Designing a minibinder for an Amylolactobacillus HotDog ACOT-type protein

How does a small helical protein hold a surface that mixes charged and greasy side chains? Charges need partners or water, while hydrocarbon favors burial, and here the two lie side by side. The target is a HotDog ACOT-type domain-containing protein from Amylolactobacillus, possibly just one domain of it, and the binder has 90 residues. All structures and binding outcomes here are computed predictions, not measurements.

Target sequence: MRVKDTIDIHHFKVEQADLNHLGILFGGKLLAKIDSSLAGSVKKMTNERAVTGSVDKVRFIKALALGEEVTIKSMVSGHSDRVIEVLGLIYNGEHELAAYAMLTFVVLNKQVKLPELVPETEFEANLIAGFLKRAELSQALHNEIKTELTTRDERDI

Starting binder: GNLNPGPAAMNDPEAAAALMKVYDEVADKLDEDGDETAQYVFRVLTKSKLSVADQVVLFREALDVVVKNPDDDDKIDAAMDRVEEIVAAN

Here is the predicted structure of the unmutated complex.
Amino acid sequence: MRVKDTIDIHHFKVEQADLNHLGILFGGKLLAKIDSSLAGSVKKMTNERAVTGSVDKVRFIKALALGEEVTIKSMVSGHSDRVIEVLGLIYNGEHELAAYAMLTFVVLNKQVKLPELVPETEFEANLIAGFLKRAELSQALHNEIKTELTTRDERDI
Amino acid sequence: GNLNPGPAAMNDPEAAAALMKVYDEVADKLDEDGDETAQYVFRVLTKSKLSVADQVVLFREALDVVVKNPDDDDKIDAAMDRVEEIVAAN
Repeated sequence: MRVKDTIDIHHFKVEQADLNHLGILFGGKLLAKIDSSLAGSVKKMTNERAVTGSVDKVRFIKALALGEEVTIKSMVSGHSDRVIEVLGLIYNGEHELAAYAMLTFVVLNKQVKLPELVPETEFEANLIAGFLKRAELSQALHNEIKTELTTRDERDI
Repeated sequence: GNLNPGPAAMNDPEAAAALMKVYDEVADKLDEDGDETAQYVFRVLTKSKLSVADQVVLFREALDVVVKNPDDDDKIDAAMDRVEEIVAAN
């Protein structure tokens, strides 16, 4: 399966009800849109149901204002057995990058057989080649945090 | 188990609060696989245009199937199919 076959594109318009007190799209609302949109790339790759396992990274770059037509473009950036990493690129109404995100999804079907991803561009090739290191670093951080919380004695604080 | 709805809770916070109360009714009867199903259905419902009341009914129905049939993948899939079909029809 080509990486481009996992590309999914979603649009939404920033509405008054979605604004924070500064008149910009509330970050929690944007995160919900990112989550639901990036799940579309998992559906395209697998045709399986999946849930969000983690929000690995979200970088907010530019504010999103009332009335802007926001575009979310997503693609699968790597996978293991039933775990799928998805890159999301979020563009504002001027087609400028306003945020990017990396989320990890878990396919519900434990018997799923995931196709190999075939990159066709240098960007796609680098994205796929980097998956194992990104997953390893994410797991290492999770383990370090979990160990610190479970081995720390109240007397040491 | 323990349902973590993730970002889906922000799709419709009022519905999310109501659905979490429904989950709490059966949390002790669900394992990790049941929680994955619950998380999936939670997102489908909170993203939908259904009323909070309709979301609650469908969520309770789906969770009841999972509780009663934890190892029956066909019944669990059918429960998820039913939620998806009703959401798609609205």

Each trial changes the reference, the best binder so far. Changed residues always belong to the binder, and the partners they touch belong to the target.

Trial 1. Asp33 forms a salt bridge with target Lys110, and Asp81 with target Arg49. What do D33K and D81E do? Prediction: They weaken binding. Lys33 finds no steady partner, and Glu81 only grazes Arg49. Charge reversal probably costs one bridge, and extra length may misalign the other.

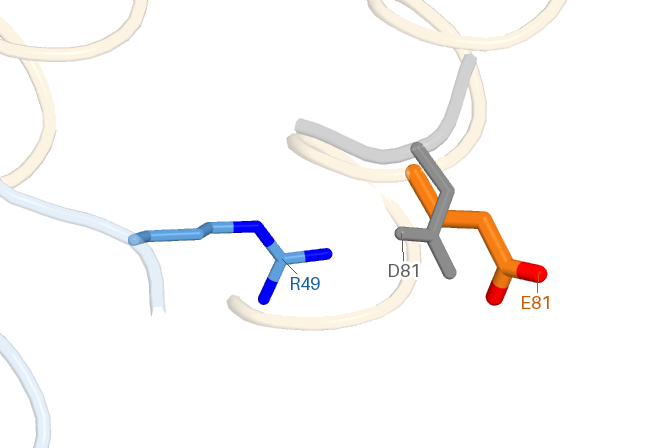
D81E beside target Arg49, with the old side chain gray, the new one orange and target residues blue. Throughout, dashed lines are the polar contacts of just the one model drawn; the text follows the consensus of the predictions, so the two can differ.

Trial 2. Pro7 rests on target Leu31, Asp35 and Val55, Met10 on Phe26 and Gly28, and Met80 on Arg49 and Leu108, while Arg43 hydrogen-bonds to the Ala50 backbone. How do P7I, M10V, R43N and M80F fare? Prediction: Binding weakens. Ile7 trades Val55 for Ala32, Val10 keeps only Gly28, and Asn43 loses the backbone bond. Phe80 retains both partners, so the losses elsewhere seem the likelier cause.

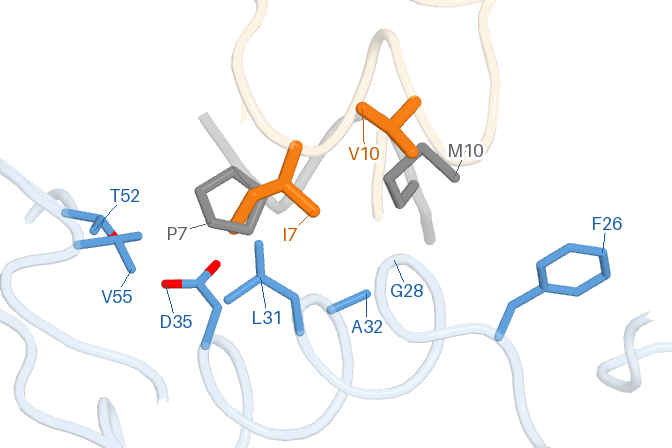
P7I and M10V near target Phe26, Gly28, Leu31 and Val55.

Trial 3. Pro13 grazes target Lys29, Asp33 pairs with Lys110, and Met80 and Glu84 both meet Arg49. What follows from P13M, D33S, M80Y and E84L? Prediction: Binding is much weaker, with no reliable placement of the binder. Removing acids that face basic residues is a plausible cause.

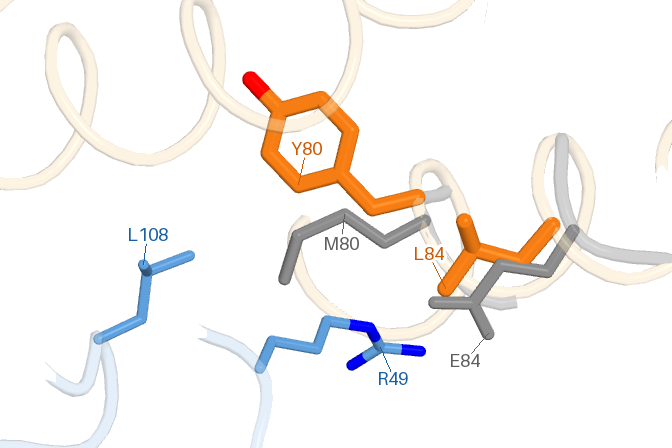
M80Y and E84L laid onto the reference pose, near target Arg49 and Leu108.

Trial 4. Gln39 touches target Val51 and hydrogen-bonds to the Thr52 backbone, while Tyr40 lies against Arg49 and Leu108. What about Q39V with Y40F? Prediction: The pair weakens binding. Both keep their packing, but a valine side chain cannot hydrogen-bond. The lost link to Thr52 may explain the result, though the tyrosine hydroxyl also goes.

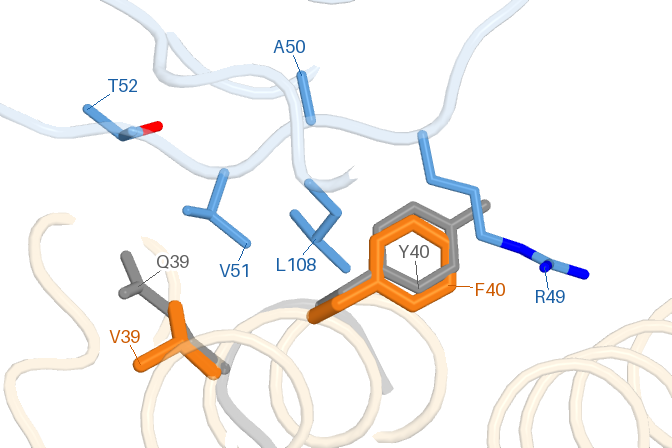
Q39V and Y40F near target Arg49, Val51, Thr52 and Leu108.

Trial 5. Glu36 forms a salt bridge with target Arg82, and Gln39 reaches the Thr52 backbone. What happens with E36P and Q39N? Prediction: Weaker binding results. Pro36 swaps the bridge for contact with Leu108, and Asn39 keeps only Val51. Asparagine is probably too short for the backbone bond, and proline may strain the helix.

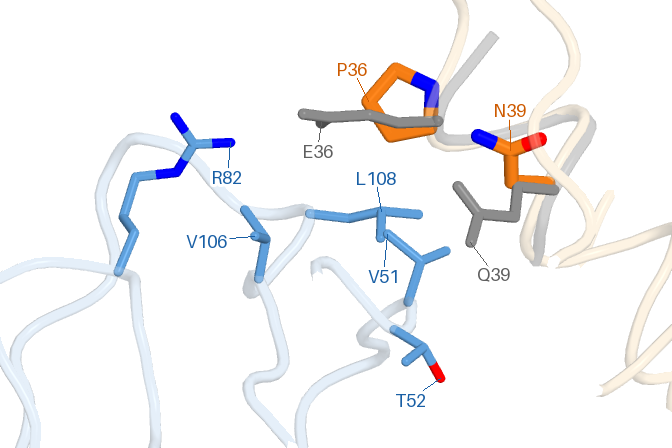
E36P and Q39N near target Val51, Thr52, Arg82 and Leu108.

Trial 6. Ala8 and Pro13 brush target Asp35 and Lys29 respectively, Glu36 pairs with Arg82, and Met80 spans Arg49 and Leu108. How do A8F, P13R, E36Q and M80L compare? Prediction: Together they weaken binding. Gln36 hydrogen-bonds to Arg82, but Phe8 and Arg13 add little, and Leu80 misses Leu108. The binder's Pro7 and Met10 also lose contacts, suggesting that its first helix sits less snugly.

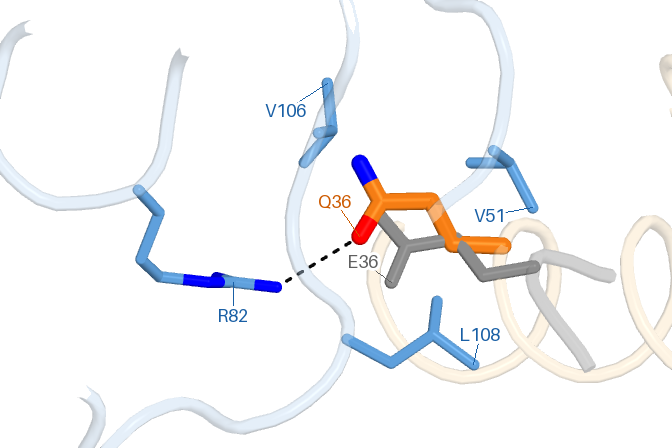
E36Q among target Val51, Arg82, Val106 and Leu108.

Trial 7. Glu36 pairs with target Arg82, while Tyr40, Asp81 and Glu84 gather at Arg49. What is the effect of E36D, Y40F, D81V and E84Q? Prediction: Binding weakens greatly, and no dependable arrangement emerges. Stripping negative charge from around Arg49 may be responsible.

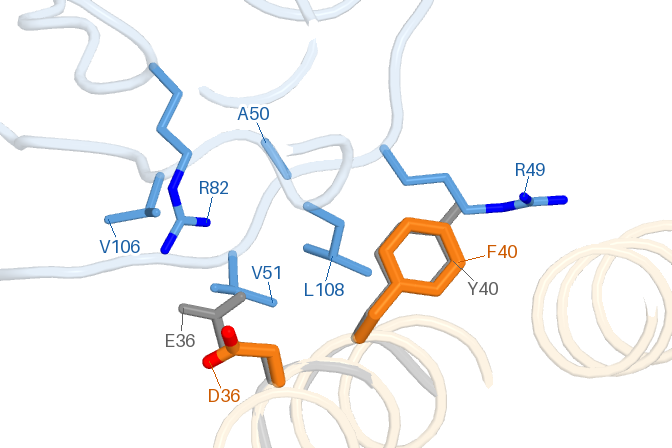
Y40F and E36D laid onto the reference pose, near target Arg49, Arg82 and Leu108.

Trial 8. Pro7 and, lightly, Ala8 touch target Asp35, Gln39 bonds to Thr52, and Glu84 pairs with Arg49. What do P7Y, A8M, Q39L and E84K bring? Prediction: They weaken binding sharply, leaving the binder's position uncertain. Lys84 would be expected to repel Arg49, and leucine cannot reproduce glutamine's hydrogen bond.

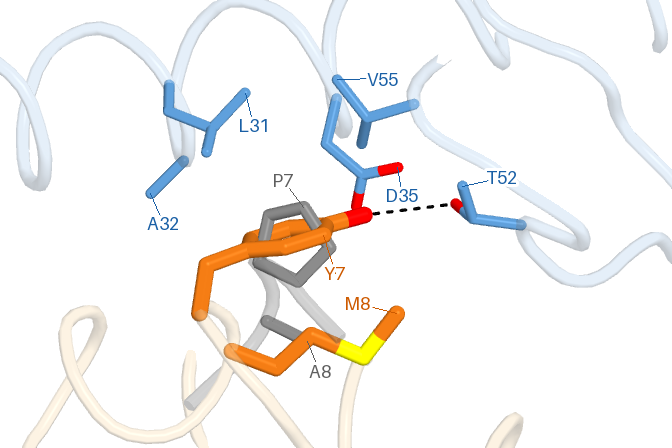
P7Y and A8M near target Leu31, Ala32, Asp35 and Val55.

Trial 9. Pro7 covers target Leu31 and Val55, Gln39 bonds to Thr52, and Tyr40 and Asp77 meet Arg49. How does the set P7A, Q39L, Y40M and D77N do? Prediction: Binding is far weaker, without a trustworthy pose. The set removes an amide at 39, a ring and a charge at once, so blame cannot be apportioned.

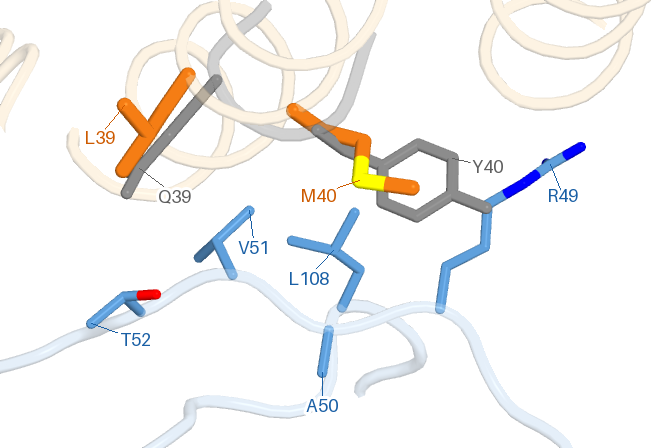
Y40M and Q39L near target Arg49, Val51, Thr52 and Leu108.

Trial 10. Met10 lies on target Phe26 and Gly28, Asn11 skims Lys29 and Ala32, Arg43 bonds to Ala50, and Glu84 pairs with Arg49. What comes of M10F, N11G, R43Q and E84Q? Prediction: They weaken binding greatly. The binder shifts, and Phe10 occupies the Leu31 patch in place of Pro7. Gly11 loses contact, Gln43 takes over the Thr52 bond from Gln39, and Gln84 only hydrogen-bonds to Arg49. These substitute contacts apparently do not repay the losses.

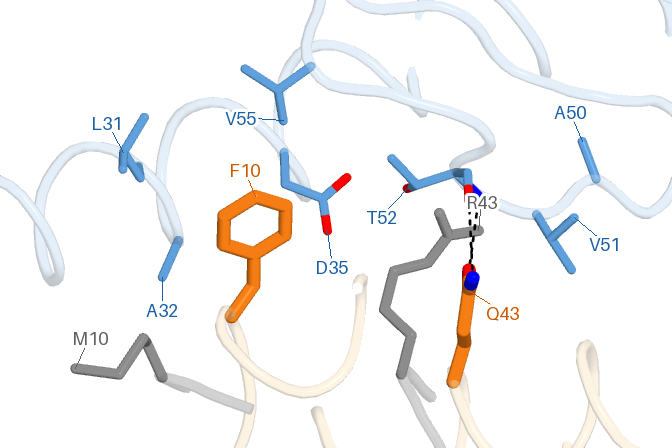
M10F and R43Q near target Leu31, Ala50, Thr52 and Val55.

Trial 11. Asn11 lightly touches target Lys29 and Ala32, Glu36 pairs with Arg82, and Asp77 and Glu84 pair with Arg49. What about N11D, E36L, D77Y and E84F? Prediction: Binding drops steeply. Leu36 settles against Val106 and Leu108, but Asp11 and Tyr77 make only glancing contacts, and Phe84 makes no steady one. The broken bridges to Arg49 are the likeliest cost.

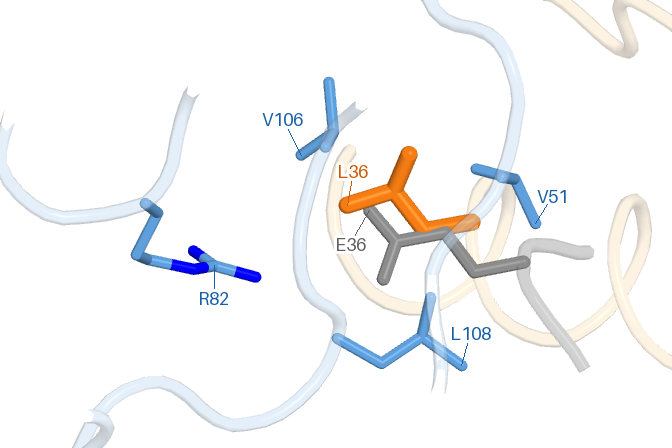
E36L among target Val51, Arg82, Val106 and Leu108.

Trial 12. Pro7 sits on target Leu31, Asp35 and Val55, Asn11 skims Lys29, and Glu36 and Asp77 pair with Arg82 and Arg49 respectively. How do P7G, N11A, E36D and D77Y perform? Prediction: Binding is greatly weakened. The pose moves, Gly7 and Ala11 contribute almost nothing, Asp36 lies against Val51 and Leu108, and Tyr77 meets Asn109. Lost packing and lost salt bridges probably compound each other.

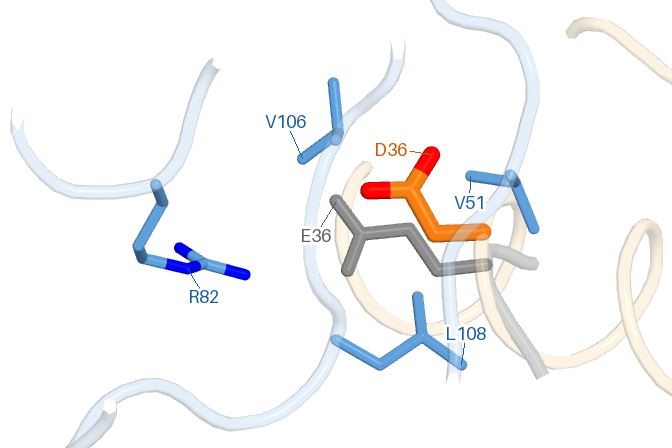
E36D among target Val51, Arg82, Val106 and Leu108.

Trial 13. Glu36 pairs with target Arg82, and Arg43 bonds to the Ala50 backbone. What do E36L and R43K do? Prediction: They strengthen binding, and this design becomes the reference. Leu36 packs against Leu108, Lys43 preserves the backbone bond, and the binder's Tyr40 gains Val51. Hydrophobic packing may outweigh the lost bridge, though neither change is tested alone. Leu36 also appears in trial 11, where losses at Arg49 could have masked a benefit.

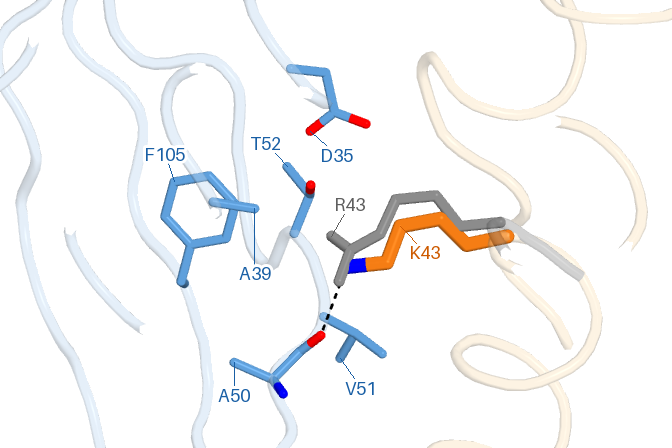
R43K near target Asp35, Ala50, Val51 and Thr52.

Trial 14. Pro7 still rests on target Leu31, Asp35 and Val55, and Asp33 pairs with Lys110. What follows from P7Q and D33N? Prediction: Binding weakens. Gln7 has no lasting contact, while Asn33 touches Lys110 and hydrogen-bonds to Arg82 without forming a salt bridge. The binder's Gln39 also loses its Thr52 bond. A polar amide probably suits the largely greasy patch at position 7 poorly.

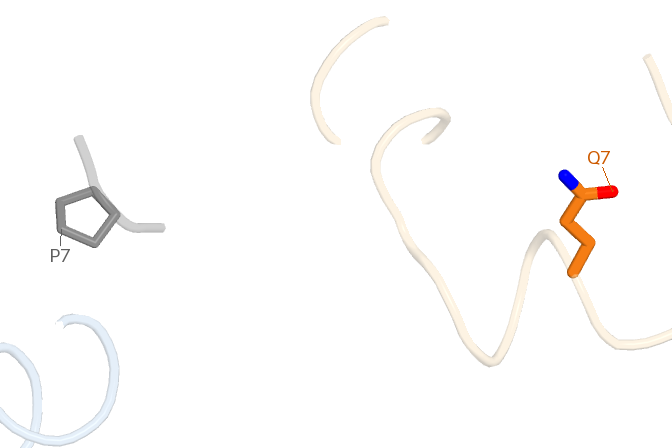
P7Q with the old binder laid onto the new pose, and no target residue close enough to draw.

Trial 15. Met10 touches target Gly28, Asp33 pairs with Lys110, and Asp81 and Glu84 pair with Arg49. What is the effect of M10E, D33Q, D81Q and E84Q? Prediction: The set weakens binding severely. Glu10 makes only faint contacts. Gln33 hydrogen-bonds to Arg82 and the Leu108 backbone, and Gln81 and Gln84 to Arg49. This suggests that neutral hydrogen bonds cannot stand in for the charges.

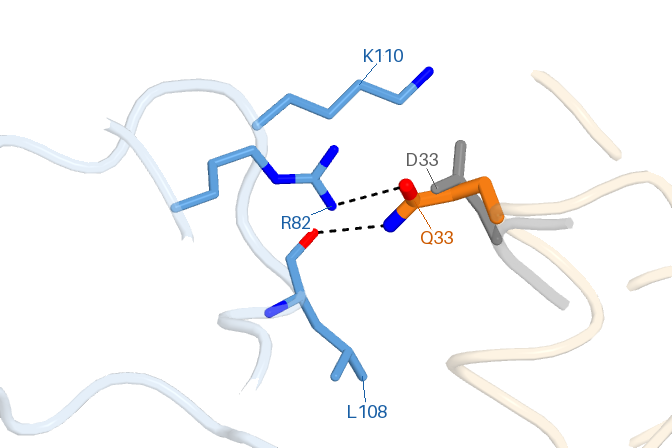
D33Q near target Arg82, Leu108 and Lys110.

Trial 16. Pro7 contacts target Leu31, Asp35 and Val55, and Met80 contacts Arg49 and Leu108. How do P7F and M80I fare? Prediction: Binding is essentially unchanged, so the reference stays. Phe7 keeps proline's partners and adds Ala32, whereas Ile80 loses Leu108. A gain and a loss may cancel, or both may be unimportant.

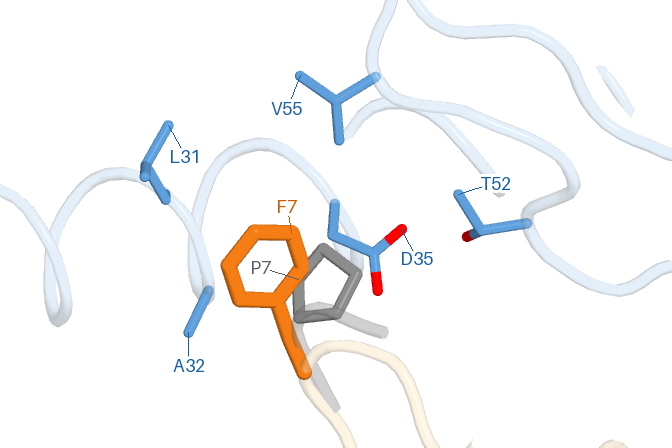
P7F near target Leu31, Ala32, Asp35 and Val55.

Trial 17. Met10 touches target Gly28, Thr37 grazes Leu108, Lys47 lies against Ser36, and Asp74 has no steady partner. What comes of M10F, T37V, K47E and D74K? Prediction: Binding strengthens, making this the new reference. Glu47 hydrogen-bonds to Ser36, Phe10 stays on Gly28, Val37 still grazes Leu108, and Lys74 remains unengaged. The binder's Lys43 loses its Ala50 bond. The new bond to serine may help, as may a flat ring over glycine, but the contacts single out no cause.

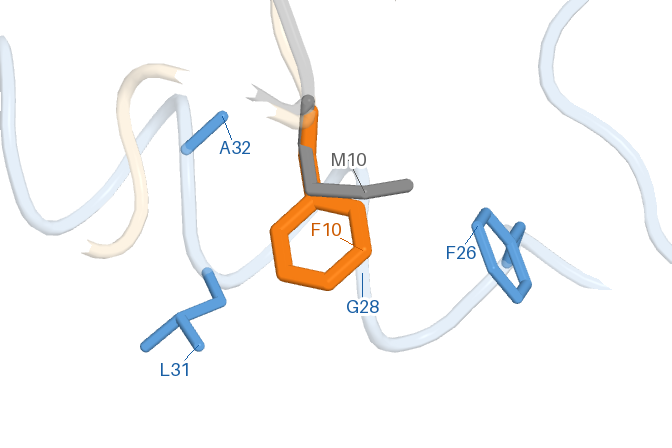
M10F near target Phe26, Gly28, Leu31 and Ala32.

Trial 18. Gly6 has no steady partner, Pro7 covers target Leu31, Asp35 and Val55, Phe10 covers Gly28, and Met80 spans Arg49 and Leu108. What about G6L, P7F, F10G and M80L? Prediction: They weaken binding. Leu6 reaches Leu31, but Phe7 keeps only Asp35, Gly10 merely brushes Ala32, and Leu80 misses Leu108. The Glu47 bond to target Ser36 also disappears. Reduced packing along the first helix probably contributes.

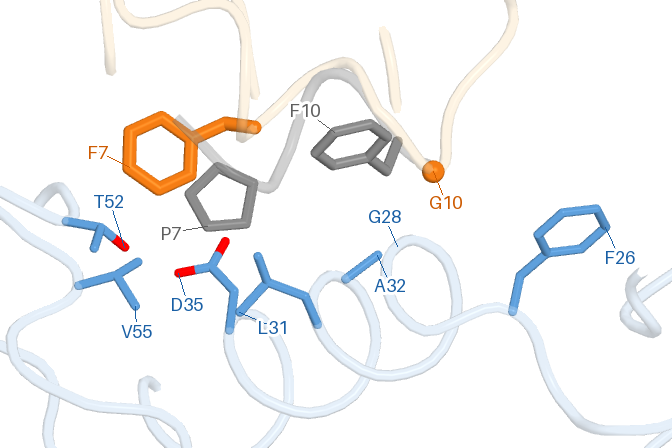
P7F and F10G near target Gly28, Leu31, Asp35 and Val55.

The best design comes from trial 17 and carries M10F, E36L, T37V, R43K, K47E and D74K. It is predicted to bind far more strongly than the starting binder, with a confidently modelled interface.

Final binder: GNLNPGPAAFNDPEAAAALMKVYDEVADKLDEDGDLVAQYVFKVLTESKLSVADQVVLFREALDVVVKNPDDDKKIDAAMDRVEEIVAAN

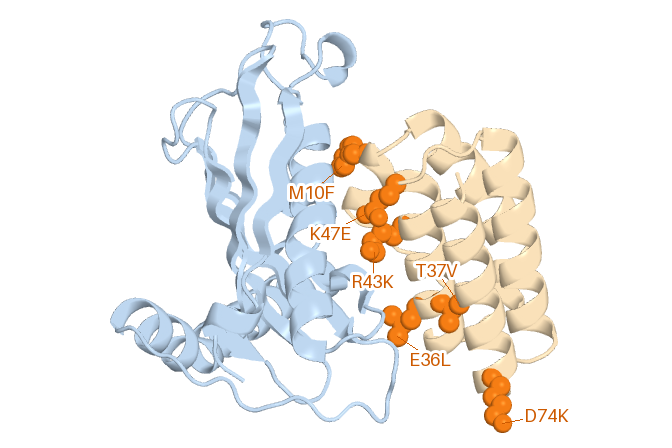
The final complex, with the target pale blue, the binder pale orange and side chains that differ from the start as orange spheres.

What does this target want from a binder? Every trial combines changes, so the evidence lies in patterns. Most clearly, the predictions favor acids around target Arg49, supplied by Asp77, Asp81 and Glu84: every design that removes one of these charges is predicted to bind far more weakly. They also favor Asp33 opposite target Lys110.

Between these charged sites, the predictions favor hydrophobic packing on target Leu108 from Leu36, Tyr40 and Met80, with Tyr40 also reaching Val51. Gln39 supplies an amide long enough to bond to the target's Thr52 backbone, and Glu47 offers an acceptor to target Ser36. On the first helix, Pro7 suits the target's Leu31 and Val55 patch, where phenylalanine can also fit, and position 10 favors a large nonpolar side chain over target Gly28.

The predictions argue against neutralizing or reversing the acids at 33, 77, 81 and 84, against shortening Gln39 or making it nonpolar, and against tiny or polar side chains at positions 7 and 10.